The target is restriction endonuclease subunit S, or possibly one domain of it: MKSNYKKIGAFVRQVSSRNTDLSVTNLKGININKEFMPSVANINGTDLSKYKVVNKGQFAFNPMHVGRDEMLPISLWLEDEPIIVSPAYIVFEIIDQSILDPKYLMMWCSRSEFDRNCWFTTDSSVRGGFSWEDFCDIEIPIYSPSYQNKIIKEYNHIVSLIECNQQTNLKRLCCINIQKLSSPQSIQI

The starting design is a 66-residue minibinder: RERLSEEEREAAMERYFGGDDDDPFLSSLDPASIDYRLRALARIFDTDKLWRALAAFRRAWRRLRR

A model of the two together, with the target as the first chain:
Amino acid sequence: MKSNYKKIGAFVRQVSSRNTDLSVTNLKGININKEFMPSVANINGTDLSKYKVVNKGQFAFNPMHVGRDEMLPISLWLEDEPIIVSPAYIVFEIIDQSILDPKYLMMWCSRSEFDRNCWFTTDSSVRGGFSWEDFCDIEIPIYSPSYQNKIIKEYNHIVSLIECNQQTNLKRLCCINIQKLSSPQSIQI
Amino acid sequence: RERLSEEEREAAMERYFGGDDDDPFLSSLDPASIDYRLRALARIFDTDKLWRALAAFRRAWRRLRR
């Protein structure tokens, strides 16, 4: 084990806020791309007051099908308006965001190696499934907050250069590529 | 996709993030810088999103040169 690797469980706490007043109507699931999406489940006759609320800055994951899917559907909610997820989901939050940035944790949860760890844990679990305790035992490198921020800033910057409006992105890539044509050795497969 | 060992990943992180914050190559909009940064991050984090972003960037780049 690397010296800066720590268990995720040291930095998070499970939350279980229920939609008892039915004030939240925005029902989401999490897809294989680790994004919240509108739920397609038939909820007629379902008691939505038992559904779990996910607030800004909180994570949710679905532990139910990790063995089948070979990945953990997990995502971070960053919008101001709360959502609800089914009671099967686990909802959690970062205890102290000045020590572990939620966006940094989400980047690590997006790695293929993270999913392989979840899958291996499911296969070796005494209870035969994936649990909150299994998630908490996964280890990630905990760098200083400034280094976490450096990583997050670089990721967001480079992705924004590609994910802008498609016409705008193509124009910017074209301008970059015109400059690149004076340096053909930069081209890779 | 190339899968890095933990030792290779840590070395790649130090090489990529361990330098001065003022590195002019890492702030450049030159296509070589963009390709390097996308590939480095895709190798370090190994996420589908990053590999797709790299592939999309390279496709747009090839179309411009056609």

The site is largely helical. Along one stretch, the target presents Tyr147, Ile151, Tyr155, Ile158 and Ile162, interspersed with the charged Lys150, Glu154 and Glu163. A second patch runs from Met107 to Arg116. The binder meets these surfaces with three helices and the adjoining loops.

All structures and effects described here come from a predictive model, and binding was never measured. Each round is compared with the parent, the best design up to that point.

## Round 1: positions 3, 7 and 17

The p.Arg3Tyr/p.Glu7Lys/p.Phe17Leu variant is predicted to bind less strongly. Binder Arg3 forms a salt bridge with target Glu113, which a neutral tyrosine cannot replace. In the first helix, Leu17 still meets target Tyr147, Lys150 and Ile151, but loses the phenyl ring's contact with Glu154. Position 7 has no lasting contact in either form. The pose shifts, and the loss cannot be assigned to one change.

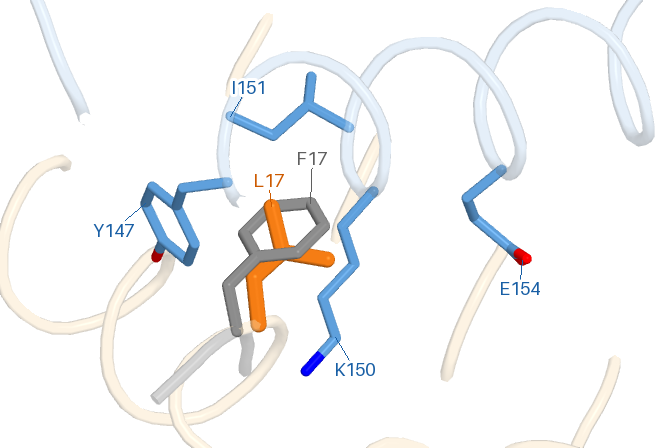
The p.Phe17Leu change beside target Tyr147, Lys150, Ile151 and Glu154, with the old side chain gray, the new one orange and target residues blue. In every panel, a dashed line is a polar contact in that particular model; the description keeps to bonds found in a majority of the models.

## Round 2: positions 49 and 64

For p.Lys49Arg/p.Leu64Ala, predicted affinity rises. Both changes lie in the binder's third helix. Arg49 keeps the lysine's salt bridge to target Glu163 and also rests against that residue and Val159, while Ala64 gives up the leucine's contacts with target Cys174 and Asn177. The gain could come from arginine's broader contact surface, from a shift in pose that the small alanine may permit, or from both. This variant becomes the parent.

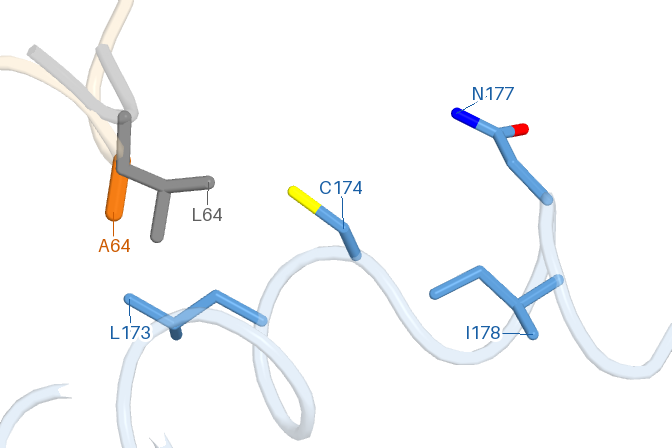
The p.Leu64Ala change with target Leu173, Cys174, Asn177 and Ile178.

## Round 3: positions 17 and 46

Consider p.Phe17Glu/p.Asp46Gly, which is predicted to hurt binding severely. In the parent, binder Phe17 lies against target Tyr147, Lys150, Ile151 and Glu154, while the loop residue Asp46 hydrogen-bonds to target Ser112 and pairs with Arg116. The variant puts a charge in place of the ring and removes the aspartate's side chain. It cannot be placed reliably on the target, so its contacts are unknown.

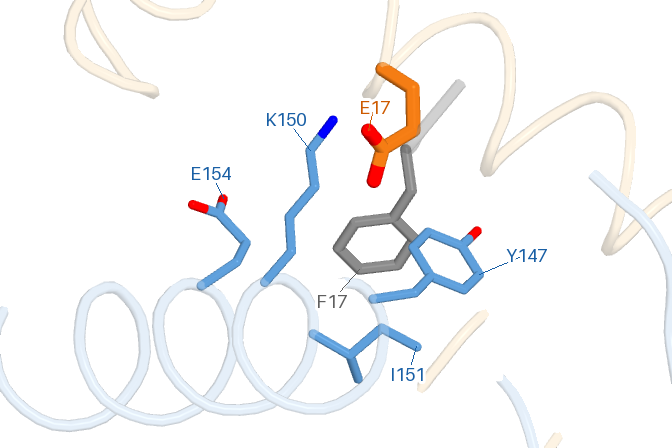
The p.Phe17Glu change, laid onto the parent's pose, with target Tyr147, Lys150, Ile151 and Glu154.

## Round 4: positions 29 and 38

The p.Leu29Glu/p.Leu38Tyr variant is expected to bind much less strongly. Binder Leu29, in a loop, covers target Leu161, and Leu38, in the second helix, spans target Ile158 and Ile162. In the shifted pose, Glu29 instead makes a backbone hydrogen bond with target Asn177, and Tyr38 retains only Ile158. This greasy surface probably suits leucines better than a charge or a bulky phenol, although neither change is tested alone.

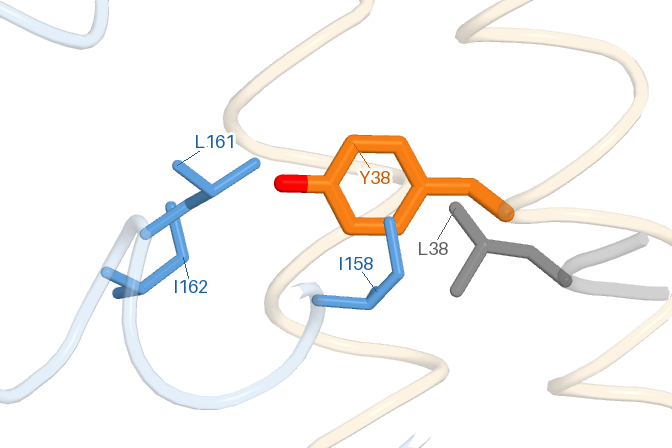
The p.Leu38Tyr change with target Ile158, Leu161 and Ile162.

## Round 5: positions 45, 50 and 56

For p.Phe45Tyr/p.Leu50Phe/p.Ala56Val, computed affinity falls steeply. In the parent, binder Phe45 nestles among target Met107, Trp108 and Ile151, Leu50 leans on target Tyr155, and Ala56 grazes target Gln166. Every replacement is larger, and one brings a hydroxyl to a nonpolar patch. Crowding is a plausible cause, but no dependable pose emerges to confirm it.

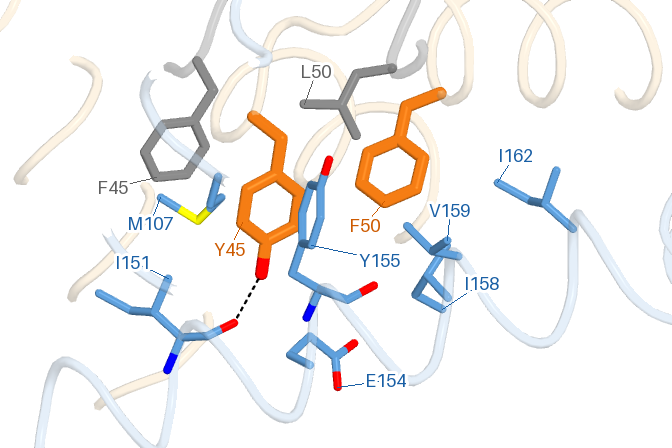
The p.Phe45Tyr/p.Leu50Phe changes with target Met107, Ile151, Glu154, Tyr155, Ile158, Val159 and Ile162.

## Round 6: glutamate at 17

Take p.Phe17Glu alone, which is predicted to hurt binding greatly. The binder shifts, and its glutamate only brushes target Lys150, abandoning the ring's other contacts. A carboxylate is probably unwelcome beside the target's nonpolar Ile151 and acidic Glu154. This change is enough for a loss like that in round 3, leaving the effect of p.Asp46Gly unknown.

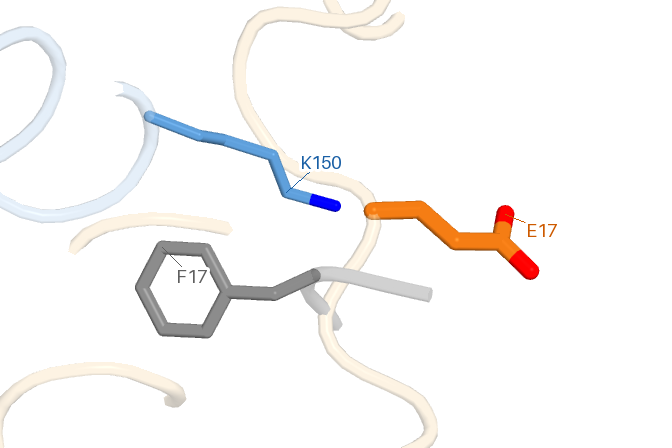
The p.Phe17Glu change near target Lys150, with the old binder laid onto the new pose.

## Round 7: leucine at 17

The p.Phe17Leu variant is expected to bind far less strongly. The leucine keeps the backbone hydrogen bond with target Lys150 and touches Ile151 and Glu154, but no longer rests against Tyr147 or Lys150. Hydrophobicity alone seems insufficient here, perhaps because a branched side chain cannot cover the same surface as a flat ring.

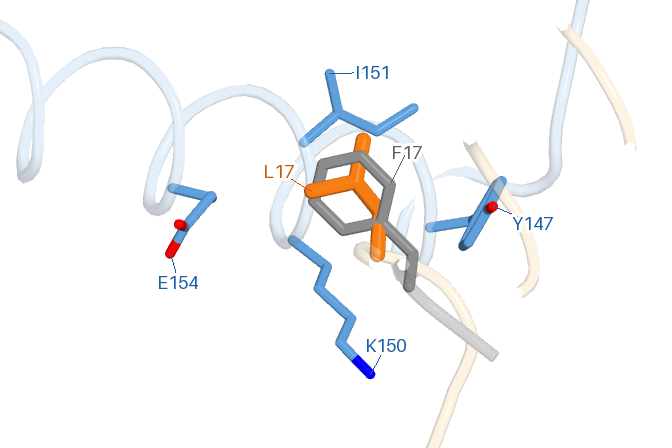
The p.Phe17Leu change among target Tyr147, Lys150, Ile151 and Glu154, with the old binder laid onto the new pose.

## Round 8: glutamine at 17

For p.Phe17Gln, predicted affinity drops sharply. Of the ring's partners on the target, glutamine retains only Tyr147. The pose moves, and binder Tyr16 loses its hydrogen bond to target Glu154. Since glutamine is neutral, charge alone is unlikely to explain the glutamate result, and the missing ring is the more probable common cause.

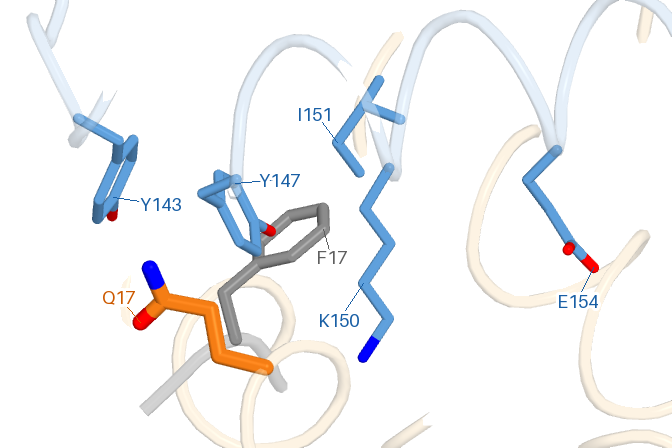
The p.Phe17Gln change with target Tyr143, Tyr147, Lys150, Ile151 and Glu154.

## Round 9: positions 10 and 41

Consider p.Glu10Lys/p.Leu41Gly, which the model expects to hurt binding badly. Binder Leu41 lies across target Glu154 and Ile158, whereas glycine scarcely reaches Ile158 and tends to destabilize a helix. Lys10 loses the glutamate's hydrogen bond to target Ser3 and only skims Tyr143. As the pose shifts, binder Met13 also leaves target Tyr143 and Tyr147. The gap at position 41 is a reasonable suspect, but it is not isolated.

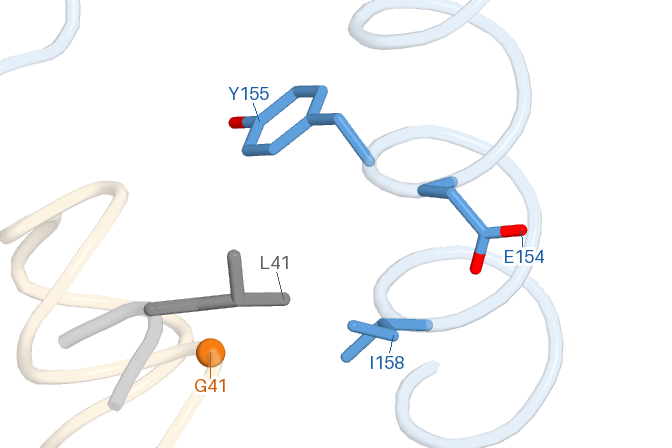
The p.Leu41Gly change with target Glu154, Tyr155 and Ile158.

## Round 10: tyrosine at 17

The p.Phe17Tyr variant is predicted to bind less strongly. Tyrosine keeps the phenylalanine's contacts with target Tyr147, Lys150, Ile151 and Glu154, which may be why it costs less than the other single changes here. The contacts do not explain the remaining loss, though the hydroxyl may shed water without gaining a partner.

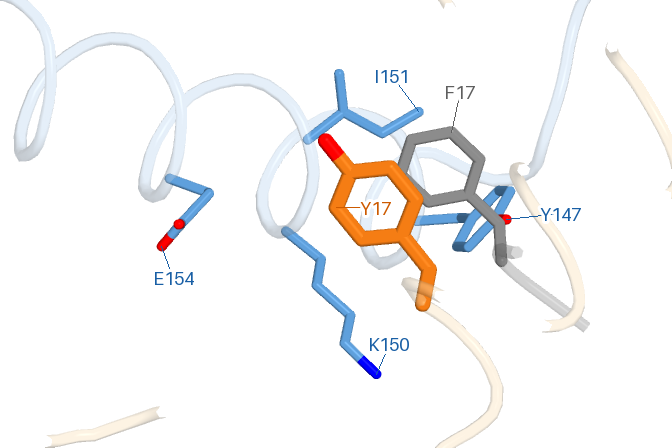
The p.Phe17Tyr change with target Tyr147, Lys150, Ile151 and Glu154.

## Round 11: position 47

For p.Thr47Gln, computed affinity rises. In the loop between the binder's second and third helices, threonine touches target Ser110 and Arg111. The longer glutamine stays against Ser110, reaches Tyr155, and hydrogen-bonds to both Tyr155 and the backbone of target Met107. Its amide, able to donate and accept hydrogen bonds, links the two parts of the site, which probably accounts for the gain. This variant becomes the parent.

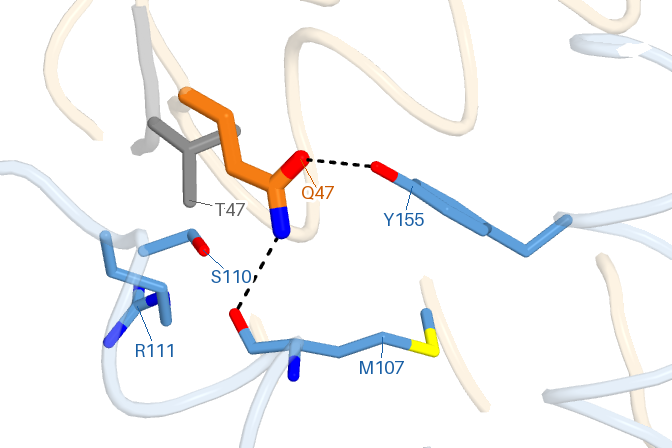
The p.Thr47Gln change with target Met107, Ser110, Arg111 and Tyr155.

## Round 12: positions 10 and 45

Take p.Glu10Gln/p.Phe45Trp, which leaves predicted binding about the same. Binder Gln10 gains a hydrogen bond to target Tyr143, where the parent's glutamate only grazes Lys2 and Tyr5. Trp45 keeps the phenylalanine's contacts and extends to target Tyr104 and Arg111, but binder Ile44 loses its backbone hydrogen bond with Arg111. The larger ring evidently fits, although gains and losses may cancel. The parent is retained.

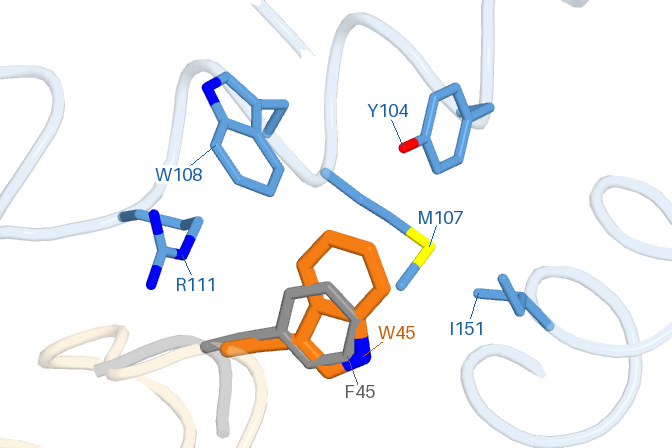
The p.Phe45Trp change with target Tyr104, Met107, Trp108, Arg111 and Ile151.

## Round 13: position 16

The p.Tyr16Phe variant is expected to bind about as strongly as the parent. Removing the hydroxyl ends this first-helix residue's hydrogen bond to target Glu154, while the ring stays against that glutamate. The bond seems to add little, perhaps because water can take its place. The parent is kept.

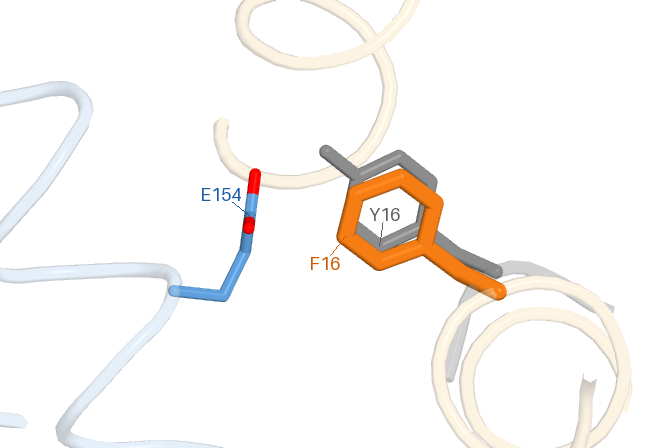
The p.Tyr16Phe change with target Glu154.

## Round 14: positions 19, 21 and 61

For p.Gly19Gln/p.Asp21Ser/p.Trp61Arg, predicted affinity rises. In the loop after the binder's first helix, Gly19 and Asp21 hold target Lys150 through a backbone hydrogen bond and a salt bridge, respectively. Gln19 only brushes that lysine, and Ser21 makes no lasting contact. In the third helix, Arg61 meets target Cys174, as tryptophan does. These contacts do not explain the gain, and no single change can be credited. This variant becomes the parent.

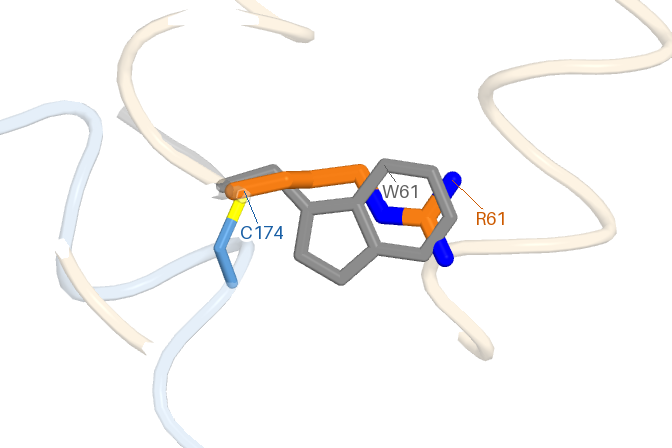
The p.Trp61Arg change with target Cys174.

## Round 15: glutamate at 17 in the new parent

Consider p.Phe17Glu in this background, where it is predicted to hurt binding severely. The parent's ring still lies against target Tyr147, Lys150, Ile151 and Glu154, and the variant has no trustworthy pose. The changes adopted elsewhere apparently cannot compensate for its removal.

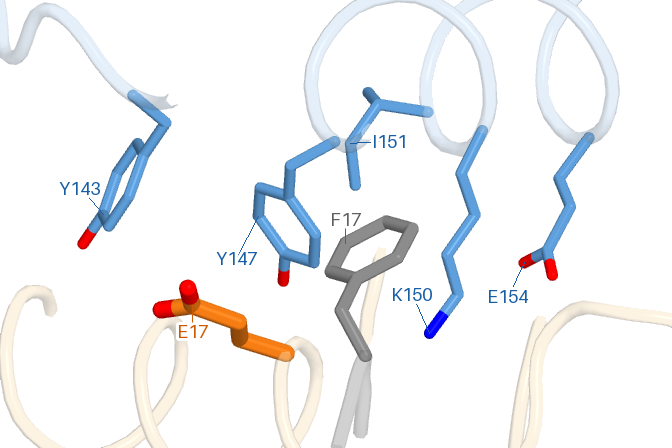
The p.Phe17Glu change with target Tyr143, Tyr147, Lys150, Ile151 and Glu154.

## The resulting design

The best design is that of round 14, carrying p.Gly19Gln/p.Asp21Ser/p.Thr47Gln/p.Lys49Arg/p.Trp61Arg/p.Leu64Ala. It is predicted to bind far better than the starting design, and its interface is modelled with confidence.

Its sequence is: RERLSEEEREAAMERYFGQDSDDPFLSSLDPASIDYRLRALARIFDQDRLWRALAAFRRARRRARR

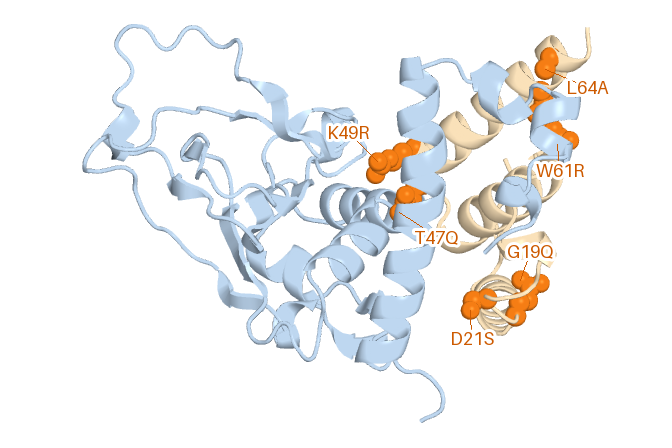
The whole final complex, with the target pale blue, the binder pale orange and side chains that differ from the start as orange spheres.

## What the target asks of a binder

The predictions most clearly favor phenylalanine at binder position 17, against target Tyr147, Lys150, Ile151 and Glu154, and glutamine at 47, bridging target Met107 and Tyr155. Evidence from combined changes supports leucines at 29, 38 and 41 over the target's Leu161, Ile158 and Ile162, phenylalanine or tryptophan at 45 beside target Trp108, and arginine at 49 opposite target Glu163. Binder Arg3, Arg37 and Asp46 supply further salt bridges whose individual worth is untested, whereas the Tyr16 hydroxyl and the Asp21 salt bridge appear dispensable.

The predictions argue against enlarging positions 45, 50 and 56 together, and against combinations that put charge, bulk or gaps where the leucines sit. Above all, they disfavor replacing Phe17: tyrosine carries a clear cost, and leucine, glutamine and glutamate a much larger one.